The target was steroid delta-isomerase from Rhodohalobacter.

Target sequence: MDYPVQQQFEAFNNRDIDAFMESYAPKITVENGSGEEMMSGSEEIRTFYSSVFKNSPNLHCEIVNRTSVGDWVFDEEKIQGLNAEGFPEEAHAVVAYLVDDGQITFVRMYT

Starting binder sequence: DKELDERIFKRAQRFARRRGATVEAEEEDGQPVYYIRKRNKDGSISYYIIRFDVALLVPTLDRILRQ

A model of the two together, with the target as the first chain:
Amino acid sequence: MDYPVQQQFEAFNNRDIDAFMESYAPKITVENGSGEEMMSGSEEIRTFYSSVFKNSPNLHCEIVNRTSVGDWVFDEEKIQGLNAEGFPEEAHAVVAYLVDDGQITFVRMYT
Amino acid sequence: DKELDERIFKRAQRFARRRGATVEAEEEDGQPVYYIRKRNKDGSISYYIIRFDVALLVPTLDRILRQ
Repeated sequence: MDYPVQQQFEAFNNRDIDAFMESYAPKITVENGSGEEMMSGSEEIRTFYSSVFKNSPNLHCEIVNRTSVGDWVFDEEKIQGLNAEGFPEEAHAVVAYLVDDGQITFVRMYT
Repeated sequence: DKELDERIFKRAQRFARRRGATVEAEEEDGQPVYYIRKRNKDGSISYYIIRFDVALLVPTLDRILRQ
């Protein structure tokens, strides 16, 4: 189901890296919309989001739409308050999450 | 963790190469500084200097090198 997806969304909005990481499998893979690997392994996820949470005190994500099919969850997300070098303050994406055994094992981000 | 950082940096270099760009690392006052060279469609070259930790590198490259 979508429990780990909802959990990491709530953790994101609380900038709670430990709660956030509970949703991700150790062998998580993250790809962009072209299928190129962005991150591999939960340690890379932690490093990236730790930086974002630390630098972004006004970080906020809104789920505009959510669809679930089988083990997949698709969230249309609007993020504001992003404060990371090289990024605009706002982002808009569709994120596909694959859930297995209560953890996210694969992510693809469409921007 | 040096091994993690190197893995991320190598991924960033591969990511950039697939899009006709290069990424080089330098050090400024003990901090990493990344130089990105991008070849544009019109043949010109764009240069970016990015001062941040390596963890942000691939997602940033994905955004700025979008075709």

All structures and outcomes below were computed, and none was tested in the laboratory.

The first mutant of the binder changed R to Y at position 7 and F to R at position 15, both in helix 1. R7 had formed salt bridges with the target's E43 and E44, while F15 lay against its E36. Predicted affinity was far lower, and the model could not place the mutant reliably. Losing a positive charge beside two glutamates was a plausible cause, as was losing the aromatic ring. The starting design remained the template.

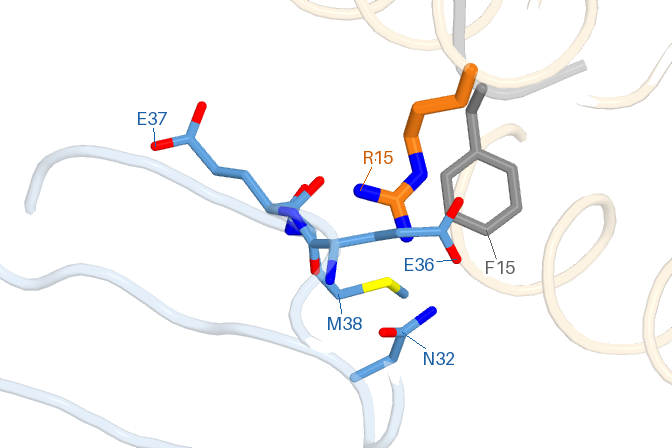
F to R at binder position 15, overlaid on the earlier pose near target N32, E36, E37 and M38, with the old side chain gray, the new one orange and target residues blue. Only one of the repeated predictions is pictured each time, with dashes for its possible hydrogen bonds; the text follows the consensus of the predictions, so the two can differ.

The next substitutions were K to R at position 41, a loop site with no lasting target contact, and I to L at position 50, where strand 3 grazed the target's E85. Computed binding went up, and this mutant became the template. R41 still made no stable contact, L50 brushed E85 and G86, and the binder's L56 left the target's A84. These small shifts did not explain the gain.

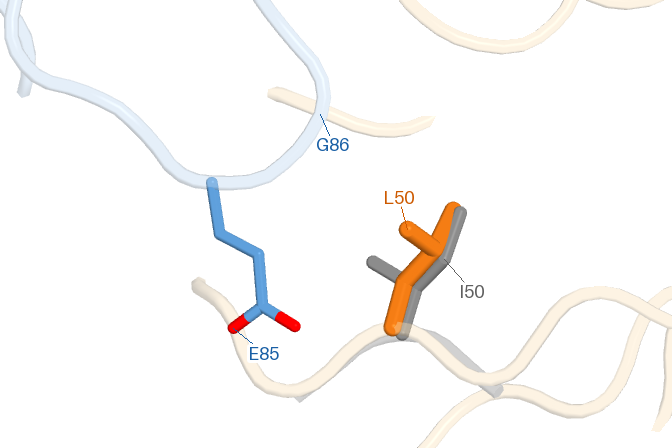
I to L at binder position 50, beside target E85 and G86.

R to P at position 19 was paired with L to S at position 50. R19, in helix 1, had made a salt bridge with the target's E36, and L50 had lightly touched its E85 and G86. The mutant was expected to be a much weaker binder and was dropped. Its placement was uncertain. Proline removed a charge and may have distorted the helix, while serine may have left the strand poorly supported.

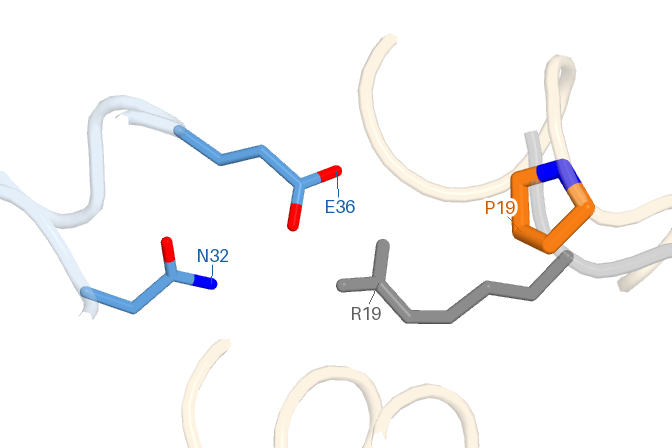
R to P at binder position 19, overlaid on the earlier pose near target N32 and E36.

Another mutant carried L to M at position 4 and D to P at position 53. L4, in helix 1, had rested on the target's E43 and E44, while the loop residue D53 skimmed its T47 and S51. The pair was predicted to bind more tightly and entered the template. M4 kept both contacts and also reached T47, whereas P53 only grazed S51. The binder's R11 gained packing against E37, though R7 lost its bridge to E43 and F15 lost a contact with M38. Methionine's longer reach may have helped, or proline may have stiffened the loop before helix 2.

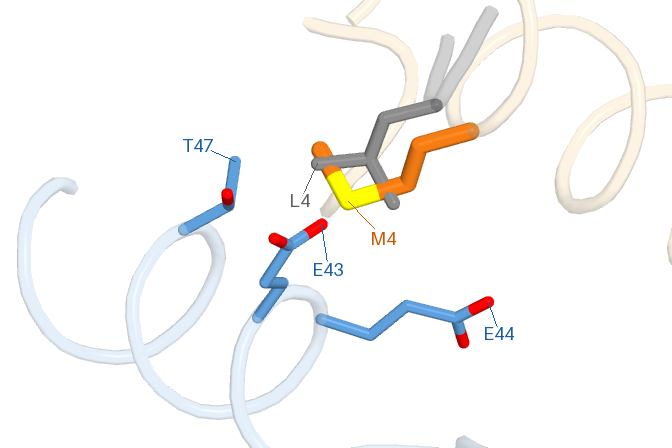
L to M at binder position 4, with target E43, E44 and T47.

R to K at position 11 came with A to H at position 55. R11, in helix 1, had packed against the target's E37 and M38 and formed salt bridges with E37 and E44. A55, in helix 2, had touched its T47 and F48. Computed binding fell sharply, so the template stood. K11 kept both bridges and traded packing on M38 for a hydrogen bond to its backbone, while H55 added packing and a hydrogen bond with S51. The contacts did not account for the loss, and the new hydrogen bonds were no guarantee of improvement.

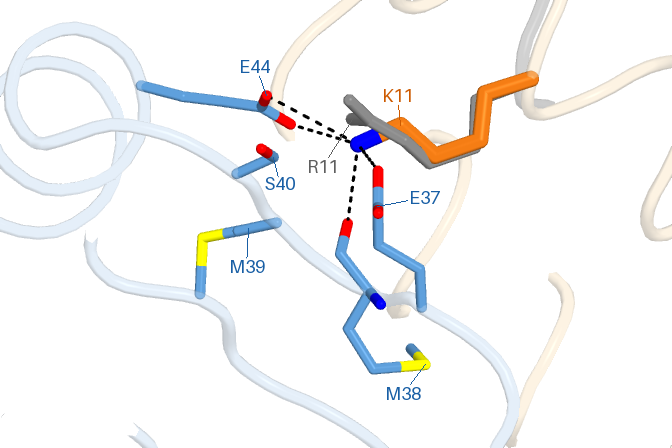
R to K at binder position 11, among target E37, M38, M39, S40 and E44.

The binder next received R to P at position 18 and D to Q at position 62. R18, in helix 1, had formed a salt bridge with the target's E36. D62, in helix 2, had hydrogen-bonded to its N32 and touched M38, close to the like charge of E36. By the model, this mutant was far less likely to bind, and it was set aside. Q62 kept the hydrogen bond without the repulsion, but P18 had no lasting contact. The binder's T60 gained G86 and its P59 lost M38. The missing bridge or a proline-disturbed helix may have outweighed any relief of charge.

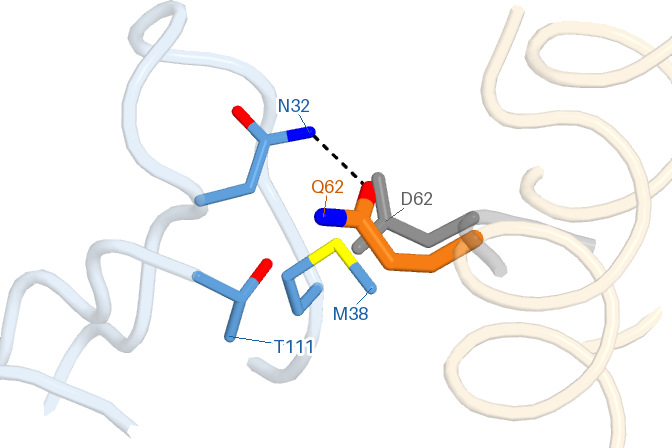
D to Q at binder position 62, near target N32, M38 and T111.

R to E at position 51 was combined with D to M at position 62. The loop residue R51 had made a backbone hydrogen bond to the target's E85, and D62 had bonded to its N32. Predicted affinity was much lower, and neither substitution was kept. E51 only grazed E85, and M62 lay against N32 and M38 with no hydrogen bond. The binder's R11, L56 and P59 also lost packing against E37, F87 and M38, respectively. Two lost bonds and a new negative charge near E85 probably contributed.

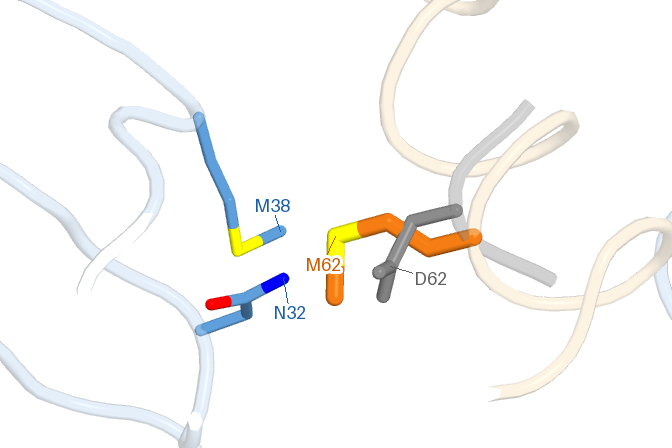
D to M at binder position 62, against target N32 and M38.

The following mutant changed R to E at position 19 and D to L at position 62, the residues that had paired with the target's E36 and N32, respectively. It was predicted to bind far more weakly and was discarded. No dependable arrangement of the complex emerged. Glutamate would be expected to repel E36, and leucine's side chain could not hydrogen-bond to N32.

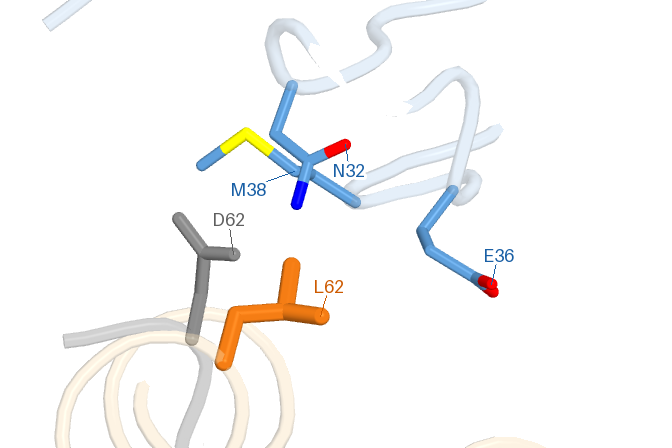
D to L at binder position 62, near target N32, E36 and M38.

Near the binder's C terminus, the substitutions were R to Q at position 63 and R to F at position 66. R63, in helix 2, had hydrogen-bonded to the backbone of the target's G86 and lain against P88, while the loop residue R66 bonded to its T111. Computed binding dropped steeply, leaving the template unchanged. The model found no convincing placement, perhaps because both polar anchors at this end had been altered together.

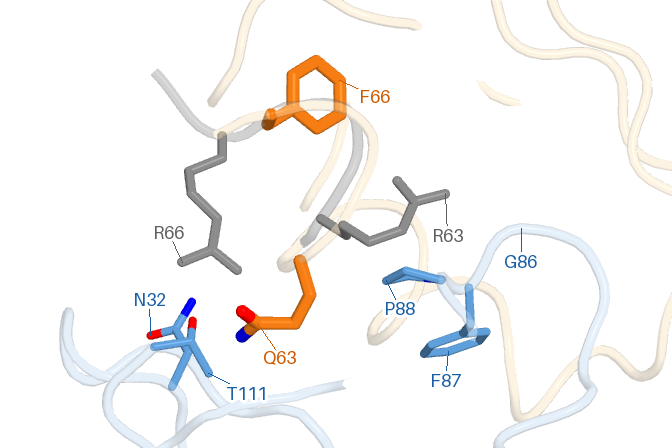
R to Q at binder position 63 and R to F at position 66, overlaid on the earlier pose near target N32, G86, F87, P88 and T111.

R to Q at position 63 was then paired with L to R at position 50. In the template, L50 packed against the target's E85, and R63 contacted its G86 and P88. Predicted affinity was about the same, and the template was retained. R50 lay against E85 and G86, while Q63 kept P88 but lost the backbone bond. That bond thus seemed dispensable, casting suspicion on F66 in the previous mutant, although R50 might have compensated here.

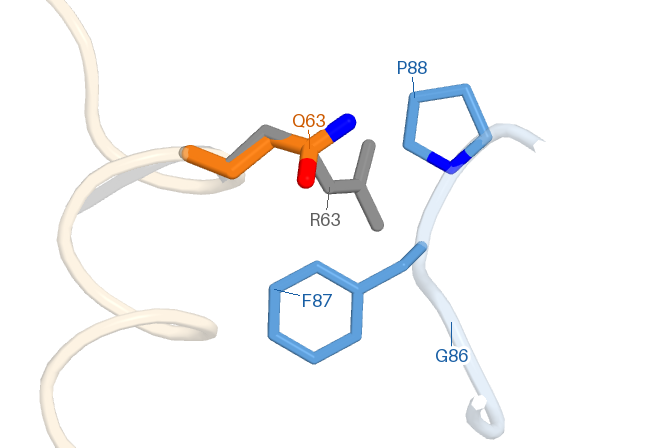
R to Q at binder position 63, beside target G86, F87 and P88.

F to L at position 15 accompanied R to F at position 63. F15 had covered the target's E36, and R63 had reached its G86 backbone and P88. A much weaker binder was expected, and the mutant was not pursued. Its position on the target was unresolved. Leucine offered less packing surface, and a rigid ring at position 63 may have fitted the target's loop worse than a flexible polar chain.

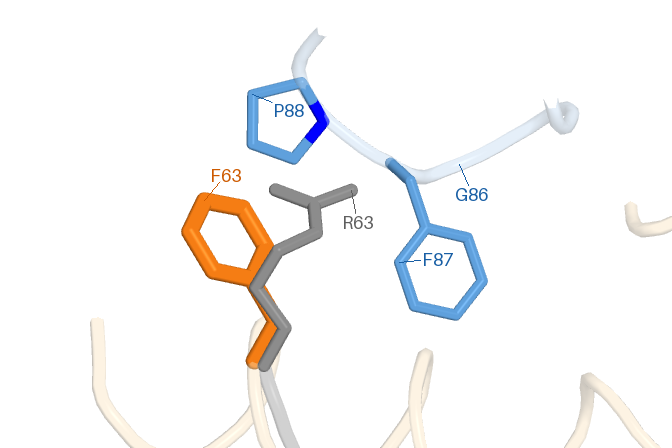
R to F at binder position 63, overlaid on the earlier pose by target G86, F87 and P88.

The next pair was R to Q at position 11 and A to R at position 55. R11 had bridged the target's E37 and E44, and A55 had sat against its T47 and F48. The model rated this mutant far less likely to bind, so the template stayed. With no reliable complex to inspect, the likely causes were glutamine's lack of charge and arginine's bulk at an alanine site.

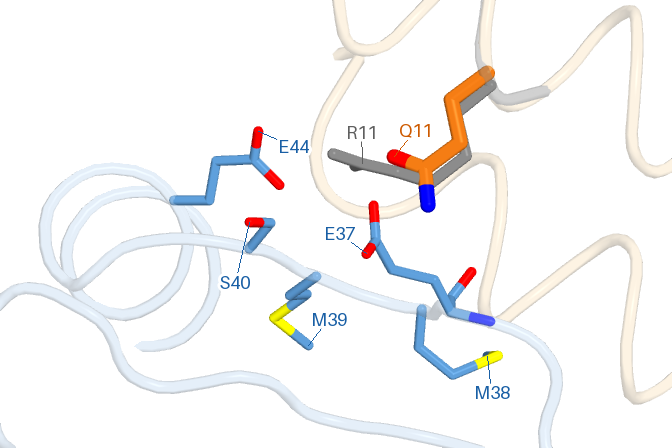
R to Q at binder position 11, overlaid on the earlier pose near target E37, M38, M39, S40 and E44.

I to E at position 8 was tested with L to W at position 56. I8, in helix 1, had leaned on the target's E44, and L56, in helix 2, on its F48 and F87. Computed binding went down a long way, and both substitutions were rejected. The binder could not be placed with confidence. E8 would bring a like charge to E44, and tryptophan may have been too large beside the two phenylalanines.

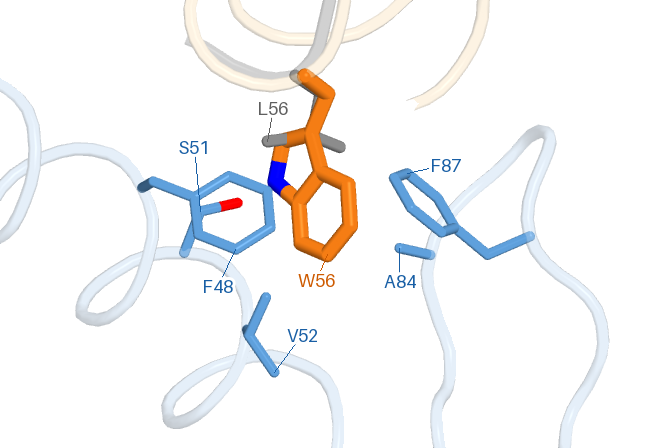
L to W at binder position 56, overlaid on the earlier pose among target F48, S51, V52, A84 and F87.

R to K at position 7 was joined to R to F at position 63. R7 had held a salt bridge with the target's E44, and R63 had contacted its G86 and P88. Predicted affinity was far below that of the template, which was kept. The model again settled on no clear complex. Since lysine preserved the charge and both mutants containing F63 fared badly, phenylalanine was the stronger suspect, though it was never tested alone.

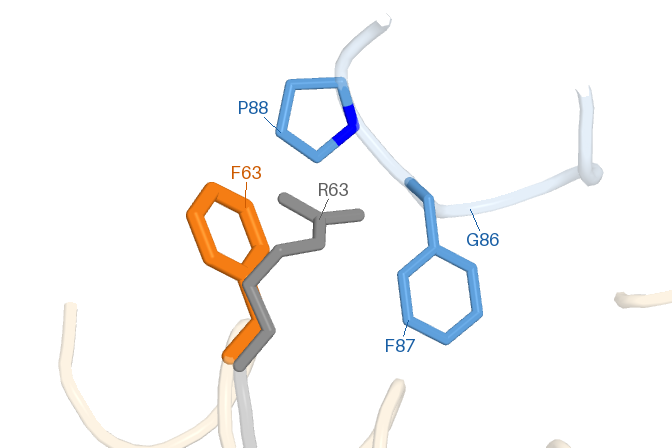
R to F at binder position 63, overlaid on the earlier pose near target G86, F87 and P88.

A further mutant carried F to I at position 52 and T to A at position 60. The loop residue F52 had packed against the target's E85, while T60, in helix 2, only brushed its E85, G86 and F87. It was expected to be a stronger binder and became the template. I52 kept the E85 contact, and A60 settled against F87. The binder's F15 regained M38, while A55 lost F48. Alanine, being small and favorable in helices, may have seated helix 2 better, although I52 could also have contributed.

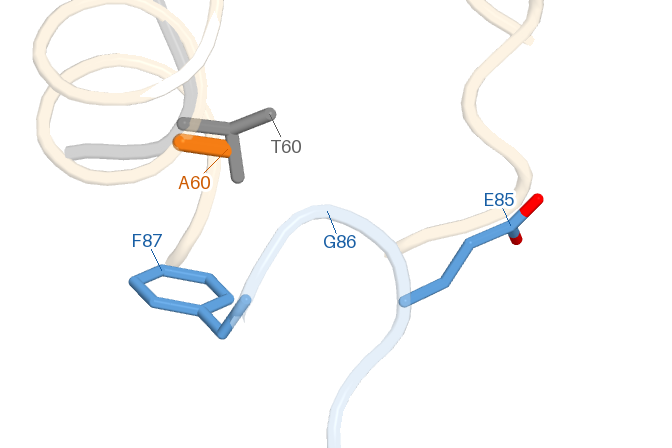
T to A at binder position 60, next to target E85, G86 and F87.

R to I at position 11 was combined with V to H at position 58. R11 had bridged the target's E37 and E44, and V58, in helix 2, had rested on its M38. This mutant was predicted to bind much more weakly and was not adopted. Its placement was unreliable. Isoleucine could form neither salt bridge, and the larger, polar histidine may have suited the methionine poorly.

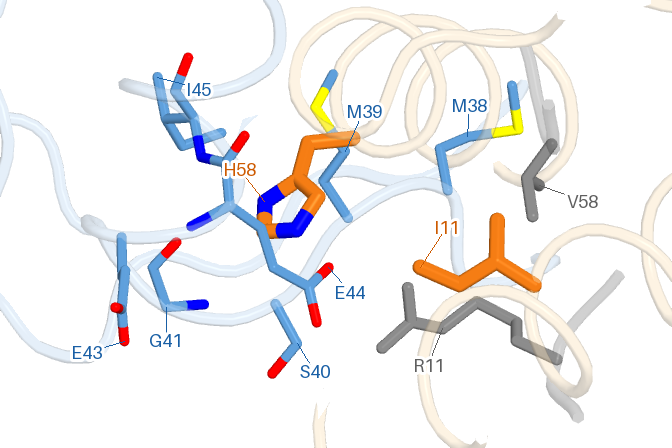
R to I at binder position 11 and V to H at position 58, overlaid on the earlier pose near target M38, M39, S40, E43 and E44.

The best design was therefore the last template, which differed from the start by carrying M4, R41, L50, I52, P53 and A60. Its predicted affinity was far higher than the starting design's, and its interface was modelled with confidence.

Final binder sequence: DKEMDERIFKRAQRFARRRGATVEAEEEDGQPVYYIRKRNRDGSISYYILRIPVALLVPALDRILRQ

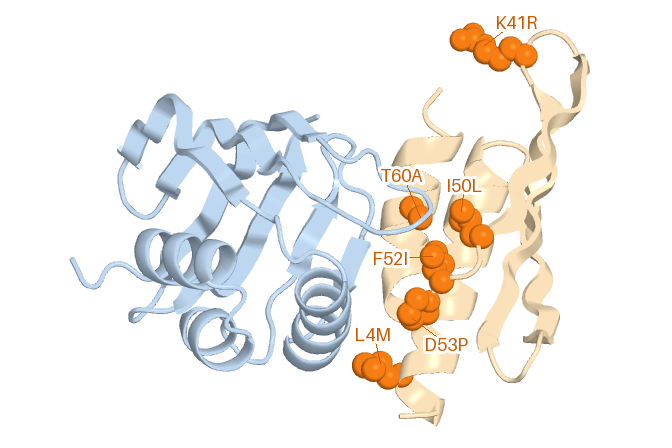
The whole final complex, with the target pale blue, the binder pale orange and side chains that differ from the start as orange spheres.

Because substitutions came in pairs, the preferences of single positions remained inferences. Along helix 1, the predictions favored arginines at binder positions 7, 11, 18 and 19, facing the target's acidic E36, E37 and E44, with hydrophobic M4, I8 and F15 packed alongside. Along helix 2, they favored small or medium nonpolar residues: A55 against the target's T47, and L56, V58, P59 and A60 over the patch formed by its M38, F48 and F87.

At the edges, the best design used L50, I52 and a backbone bond from R51 to engage the target's E85, with hydrogen bonds from D62 to its N32 and from R66 to its T111. Binder position 63 appeared to accept a flexible polar side chain, either arginine or glutamine. The predictions argued against new acidic residues near the target's glutamates, proline at positions 18 and 19, bulkier side chains at 55, 56 and 58, and phenylalanine at 63 or 66. They also favored keeping R11 and D62, since every mutant that replaced either had much lower predicted affinity.